Minibinder design against an Actinomycetes SRPBCC family protein

This site asks a binder to cover a largely nonpolar helical surface, rich in alanine, valine and methionine, while accommodating the charged side chains scattered across it. The target is an SRPBCC family protein from Actinomycetes, possibly a single domain of it.

Target sequence: MFLPRPLIRLAVGAAAGYLLAVRPWHLRWGATDSEVHEDLPGDDIVPLPQLQATRAVTVNAPPAAVWPWVVWLTGHPRPGARPGTAGPTPPDPAQPPRDLKAGDVMDGGGYVVERVEAPYSLVLADRGADATTSCSVVLRDTGGGTRLILRTRTRGEPTVRGAAHVAMMDVGDFVAMRRQLLTIKARAESAG

Starting binder, 64 residues: SYAVALMMFAAIAVTLKKLGKKAAEEAVDYFEEKFPQFIPDDDEEEKELVKKFLKKLKEYVKSN

Modelled complex:
């Protein structure tokens, strides 16, 4: 089937708009220039990323109060998980947070804990058949709150499925990641 | 909205079909398999729109 010329022009225009405006904004959503450019723990897992996103929010709670929600959400399906997937029980503020350790496999099966330094950093990696993705969660104490920084770095295998995976992450991951950050913020600030 | 994502998937599939029908089929199969996981569970209308679009794209790449 041959696409009409007006639809081809629309597709090219949409791709240009995405690459020039939407993509630069969403890959850095909420992050400062310094946060985008600094080295974070876990960057070495994917040293030559085809895609990097650095996103951040300010949470009006100290890192120790934010951390249980980070742990909870990493064991909970991301927004958009398949129907019927049950999430873990929300953290009980009266109980200590779960202790994560290197080698732990997160719910959903793909991400494995590579490094953890509670309550300040969590590094996950998903070394799938089609791509490797690192996910670094960094909590910085601001004296009155926390900068919660989330960075993903992705490199696909040199296959059609690897390229498709990177494209899917590029155009589709932002909504879920933004929701995760805002959920952690809302929960940590409410539990206070 | 996922409209930009769907337009990008279409552009990739059209380009790949020019290089090889099998590659285009494989890419669309991957998008169809994985992309619904990125749509919130409570947005069933959007999930159905995306599914319909990808199904049509799959029919396109399978055509001669």
């Amino acid at each position: 089937m041959f696409l009409p010329r007006p639809l081809i022009r629309l597709a090219v225009g949409a791709a240009a708009g995405y690459l020039l405006a939407v993509r630069p904004w969403h890959l850095r959503w909420g992050a400062t220039d310094s946060e985008v450019h600094e080295d974070l723990p876990g960057d070495d897992i994917v040293p030559l990323p085809q895609l990097q996103a650095t996103r951040a929010v300010t949470v009006n709670a100290p890192p120790a109060a934010v951390w249980p929600w980070v742990v909870w959400l990493t064991g909970h399906p991301r927004p958009g998980a398949r129907p019927g997937t049950a999430g873990p029980t929300p953290p009980d503020p009266a109980q200590p947070p779960r202790d994560l350790k290197a080698g732990d496999v997160m719910d959903g099966g793909g991400y494995v804990v590579e490094r953890v330094e509670a309550p300040y950093s969590l590094v996950l990696a998903d070394r799938g058949a089609d791509a490797t993705t690192s996910c670094s969660v960094v909590l910085r104490d601001t004296g009155g709150g926390t900068r919660l920084i989330l960075r993903t770095r992705t490199r696909g295998e040199p296959t059609v499925r690897g390229a498709a995976h990177v494209a899917m992450m590029d155009v589709g991951d932002f909504v879920a990641m933004r929701r995760q950050l805002l959920t952690i913020k809302a929960r940590a600030e409410s539990a206070g | 909205s996922y409209a930009v994502a769907l337009m990008m998937f279409a552009a990739i599939a059209v380009t790949l079909k020019k290089l090889g029908k099998k590659a285009a089929e494989e890419a669309v199969d991957y998008f169809e398999e994985k992309f619904p996981q990125f749509i919130p569970d409570d947005d069933e209308e959007e999930k159905e729109l995306v599914k319909k679009f990808l199904k049509k794209l799959k029919e396109y790449v399978k055509s001669n």

All structures and binding outcomes here are computed rather than measured. Initially, the binder's first helix lies against target Tyr18 and Val171, and its second follows the target from Val160 to Asp173. Each trial mutates the incumbent, the best design so far.

Trial 1 changes valine 4 to leucine, and predicted binding improves on the starting design. In the first helix, Val4 touches target Tyr18, while the longer leucine also reaches Val22, probably burying more nonpolar surface. Binder Tyr2 also settles against target Val175. Leu4 is kept.

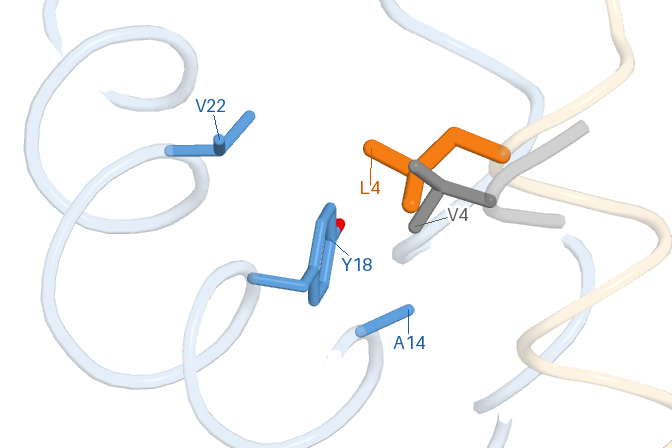
Valine 4 to leucine beside target Ala14, Tyr18 and Val22, with the old side chain gray, the new one orange and the target blue. Throughout, dashed lines are the polar contacts of just the one model drawn; the discussion ignores those that don't recur across predictions.

Trial 2 combines tyrosine 30 to isoleucine, glutamine 37 to methionine and phenylalanine 38 to tyrosine. Predicted binding deteriorates sharply, with no reliable placement of the binder. In the incumbent's second helix, Tyr30 hydrogen bonds to target His165, Gln37 grazes Gly80, and Phe38 covers Met168, Met169, Gly172 and Asp173. Two substantial contacts change together, so neither can be singled out.

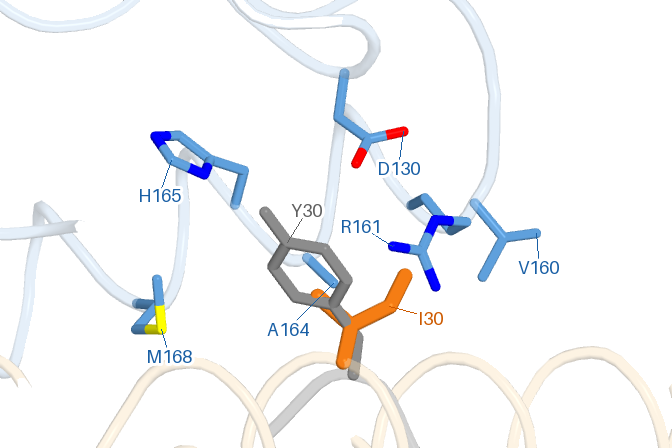
Tyrosine 30 to isoleucine, overlaid on the incumbent's pose near target Arg161, His165 and Met168.

Trial 3 makes serine 1 to glycine, alanine 27 to proline and tyrosine 30 to phenylalanine. Expected binding strength shrinks greatly, and the pose becomes uncertain. Ser1 and Ala27 make only glancing contacts in the incumbent. Proline may disrupt the second helix, and phenylalanine cannot hydrogen bond to target His165, but these effects are not separated.

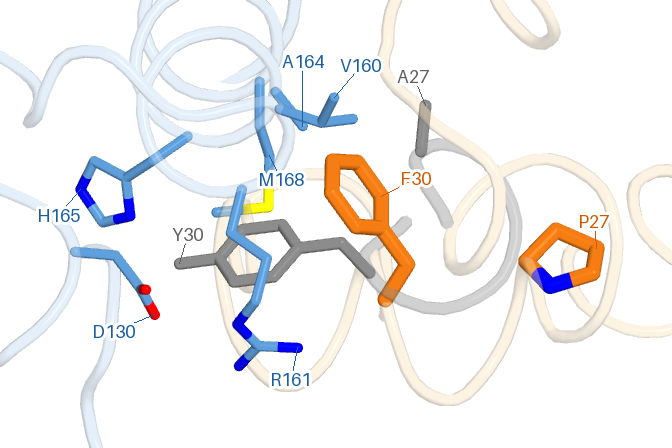
Tyrosine 30 to phenylalanine and alanine 27 to proline, overlaid on the incumbent's pose near target Val160, Ala164 and His165.

With tyrosine 30 to valine, proline 36 to methionine and glutamine 37 to methionine, trial 4 is predicted to bind better. Val30 still meets target Arg161, Ala164 and His165, but gives up Met168 and the hydrogen bond, which therefore seems dispensable. Position 36 makes no lasting contact either way, and Met37 only brushes target Pro79. Binder Lys34 gains a salt bridge to target Asp130, and Ala23 gains packing on Val160, while Glu26 loosens. Removing proline may also steady the helix. All three mutations carry forward, with the credit unresolved.

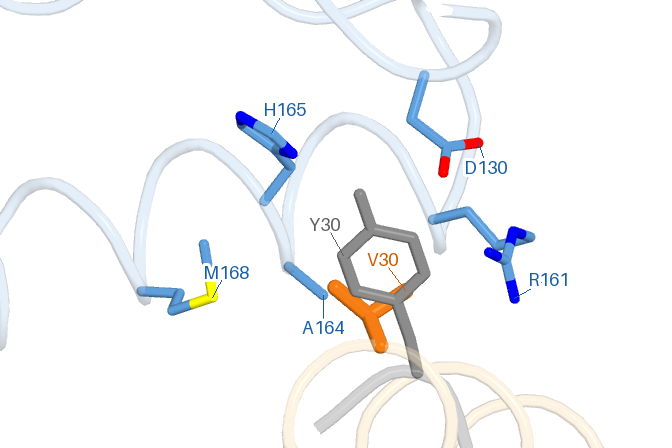
Tyrosine 30 to valine beside target Asp130, Arg161, Ala164, His165 and Met168.

Trial 5 sets tyrosine 2 to leucine, leucine 4 to valine and valine 30 to tyrosine against the incumbent: much weaker in prediction, with no dependable pose. Val4 and Tyr30 both occur in the starting design, so suspicion falls on losing Tyr2's ring against target Val175, though this is not isolated.

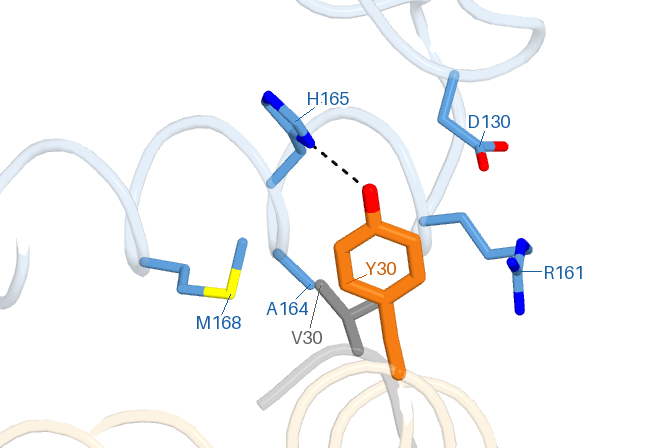
Valine 30 to tyrosine beside target Arg161, Ala164, His165 and Met168.

For trial 6, glutamate 26 to alanine with phenylalanine 35 to leucine, modelled binding is greatly weakened and no convincing complex forms. Glu26 only skims target Val160 and Arg161, whereas Phe35 rests on Met168 and Gly172. The missing ring is a plausible cause, though the lost charge may matter too.

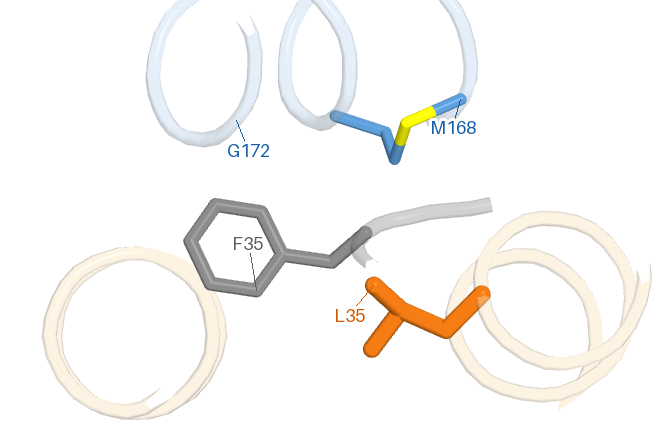
Phenylalanine 35 to leucine beside target Met168 and Gly172.

Trial 7 brings methionine 36 to leucine, phenylalanine 38 to tryptophan and aspartate 41 to asparagine. Predicted binding falls steeply, leaving the placement unresolved. Met36 and Asp41 have little contact to lose, but Phe38 spans the target helix from Met168 to Ala176. Tryptophan may fit that surface poorly.

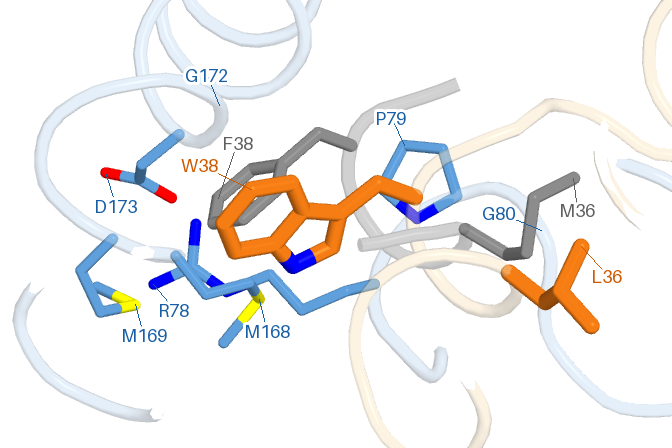
Phenylalanine 38 to tryptophan and methionine 36 to leucine near target Pro79, Met168, Met169 and Gly172.

In trial 8, alanine 27 to tyrosine alone, computed binding strength drops heavily and the binder finds no trustworthy position. Ala27 faces target Val160 and Ala164 with the lightest of contacts, yet the gap apparently cannot take a ring.

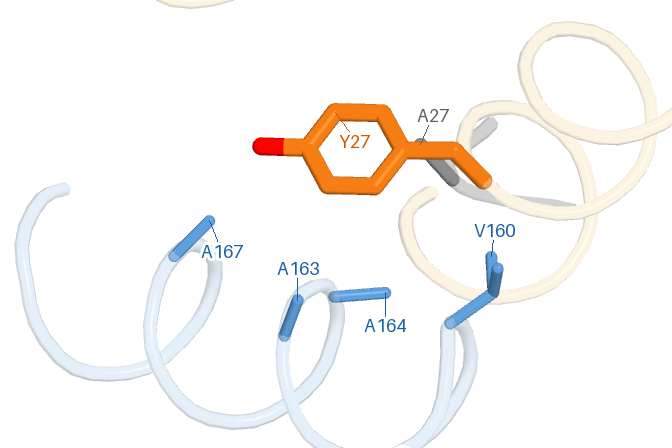
Alanine 27 to tyrosine beside target Val160, Ala163, Ala164 and Ala167.

With alanine 5 to valine, alanine 11 to leucine and leucine 19 to valine, all in the first helix, trial 9 is expected to bind better. Val5 extends its contact from target Val171 to Gly172, where the absent side chain may leave room for it. Leu11 keeps its predecessor's contact with target Ala11, and position 19 stays clear. Some packing is lost, including binder Leu4 on target Val22, so the contacts only partly explain the gain. The three become part of the incumbent together.

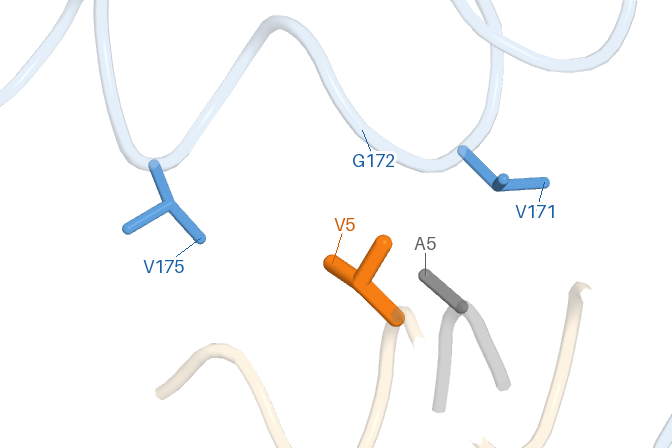
Alanine 5 to valine beside target Val171, Gly172 and Val175.

Trial 10 compares alanine 27 to isoleucine with the incumbent: far weaker by prediction. Isoleucine does pack against target Val160, but the binder shifts. Its Tyr2 and Val5 lose their target contacts, and its Glu33 approaches the like-charged target Asp130. As with tyrosine, extra bulk here seems incompatible with close seating.

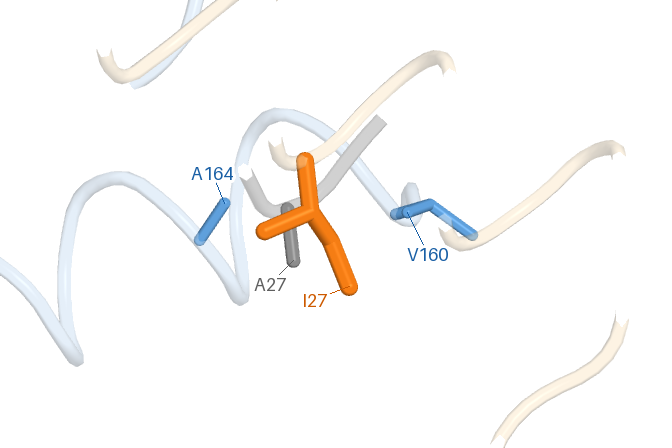
Alanine 27 to isoleucine beside target Val160 and Ala164.

For trial 11, alanine 3 to glycine, leucine 6 to alanine and phenylalanine 35 to tryptophan, modelled binding is severely weakened. Positions 3 and 6 have no regular target contact, while Trp35 loses Gly172 and merely grazes Met168. Binder Val5 and Met8 also lose packing. An oversized ring or a glycine-loosened first helix could be responsible.

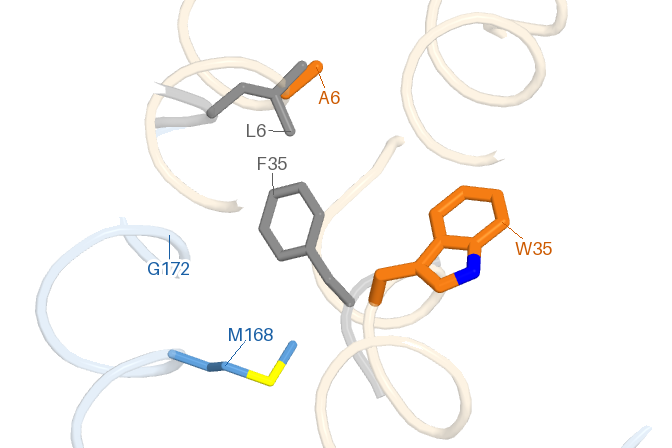
Phenylalanine 35 to tryptophan and leucine 6 to alanine, with target Met168 and Gly172.

Trial 12 changes only tyrosine 2 to isoleucine, and predicted binding deteriorates greatly. From the binder's N-terminal loop, tyrosine lies on target Val175 and hydrogen bonds to Arg179. Isoleucine does neither, and binder Phe35 loses its packing too. Nonpolar bulk alone seems insufficient here, consistent with the leucine in trial 5.

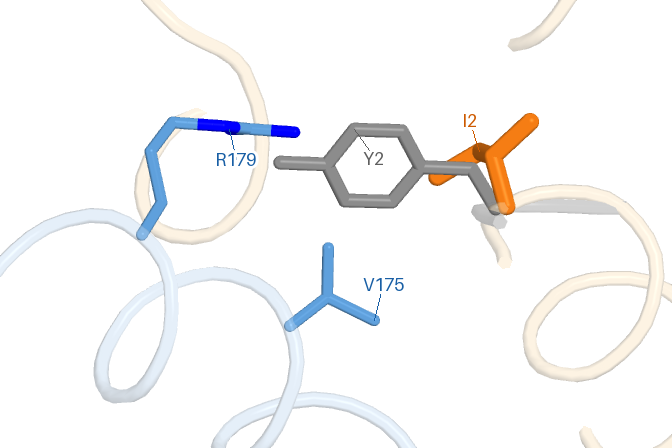
Tyrosine 2 to isoleucine beside target Val175 and Arg179.

In trial 13, phenylalanine 9 to leucine with aspartate 42 to glutamate, expected binding strength grows. Leu9 retains the contacts with target Met168 and Val171, and loop position 42 remains uninvolved. Binder Tyr2 gains a hydrogen bond to the target's Ala176 backbone, and Phe38 takes over from Phe35 on Gly172. The smaller leucine may allow better seating, but its effect is not isolated. Both mutations are kept.

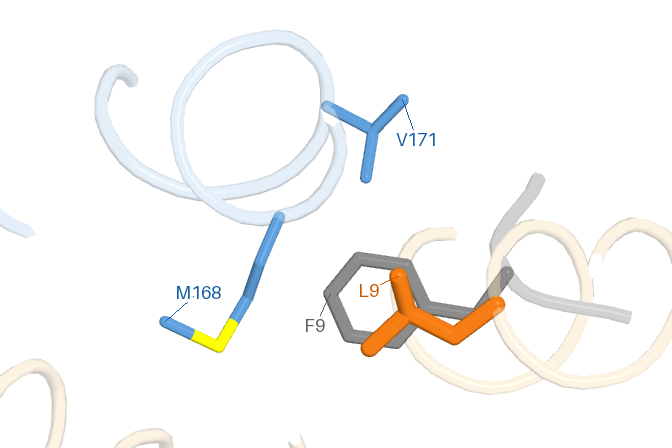
Phenylalanine 9 to leucine beside target Met168 and Val171.

With lysine 18 to alanine and phenylalanine 31 to leucine, trial 14 is predicted to bind far worse and yields no credible pose. Binder Lys18 has no persistent target contact, whereas Phe31 covers target Ala164 and Met168, making the lost ring the likelier cause.

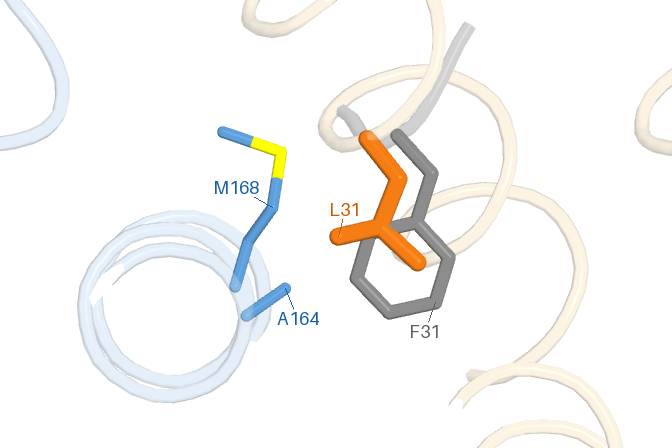
Phenylalanine 31 to leucine, overlaid on the incumbent's pose near target Ala164 and Met168.

Trial 15 weighs alanine 23 to glycine against the incumbent: much weaker as computed, with the placement in doubt. Glycine removes the methyl that touches target Val160 and makes the second helix more flexible. Either could account for the loss.

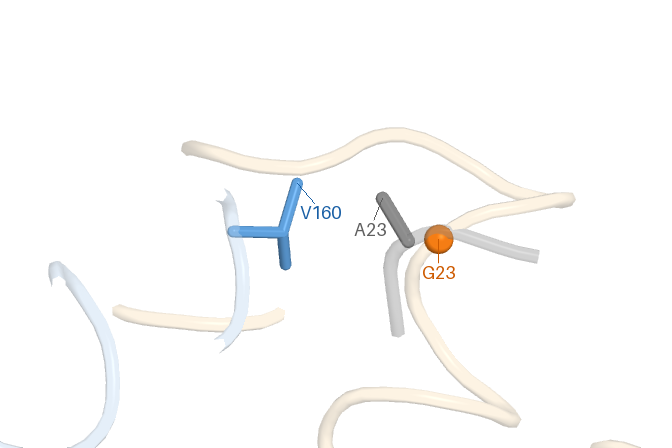
Alanine 23 to glycine, overlaid on the incumbent's pose near target Val160.

For trial 16, phenylalanine 31 to isoleucine, glutamate 33 to valine and proline 40 to alanine, modelled binding is heavily weakened and no clear pose emerges. These mutations remove the ring on target Ala164 and Met168, the salt bridge to Arg161, and the loop proline against Arg179. Their shares are unknown.

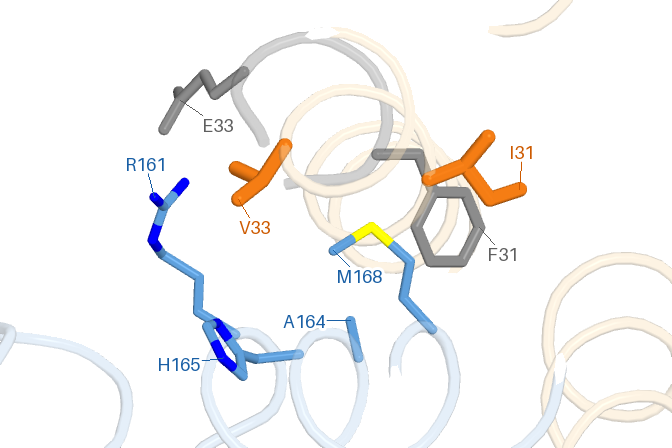
Phenylalanine 31 to isoleucine and glutamate 33 to valine, overlaid on the incumbent's pose near target Arg161, Ala164 and Met168.

Trial 17 pairs alanine 23 to valine with phenylalanine 31 to tryptophan, and predicted binding declines steeply. Both positions keep their packing, and Trp31 adds a hydrogen bond to the target's Ala164 backbone. However, binder Tyr2 and Phe38 both lose contact with target Ala176, suggesting that added bulk unsettles the far end of the interface.

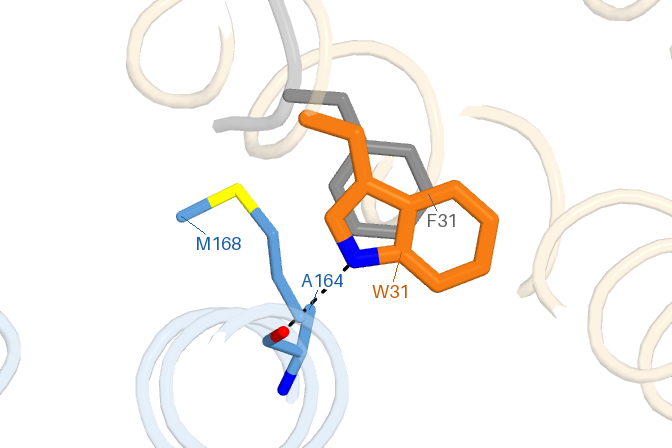
Phenylalanine 31 to tryptophan beside target Ala164 and Met168.

The best design overall comes from trial 13 and carries the mutations of trials 1, 4, 9 and 13. Its interface is confidently modelled, and it is predicted to bind far better than the start.

Final sequence: SYALVLMMLALIAVTLKKVGKKAAEEAVDVFEEKFMMFIPDEDEEEKELVKKFLKKLKEYVKSN

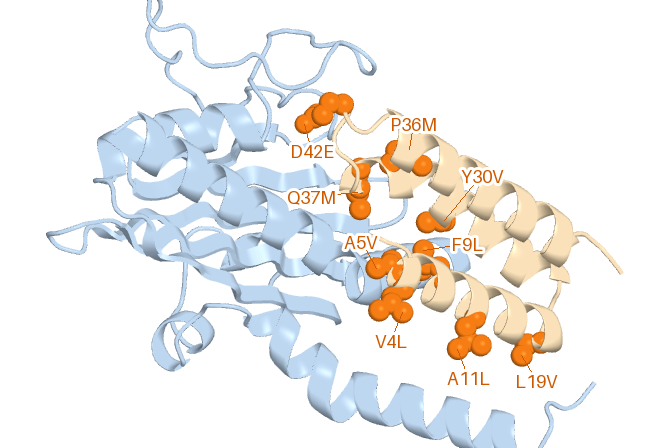
The final complex, target pale blue and binder pale orange, with side chains that differ from the start as orange spheres.

The predictions favor closely fitted nonpolar side chains along the target helix from Val160 to Arg179. Binder Val5, Met8 and Leu9 gather around target Val171, while Phe31, Phe35 and Phe38 surround Met168. Every variant replacing one of these three rings fares much worse, though always with other mutations present. Binder position 2 favors tyrosine, which offers both packing and a hydrogen bond, and positions 23 and 27 favor alanine opposite target Val160. Valine serves at 30, and Pro40 rests against target Arg179. At the polar edge, binder Glu33 and Lys34 pair with target Arg161 and Asp130. The clearest things to avoid are bulk at 27, glycine at 23 and an aliphatic replacement at 2. A new local contact offers little predicted benefit if it dislodges the rest of the binder.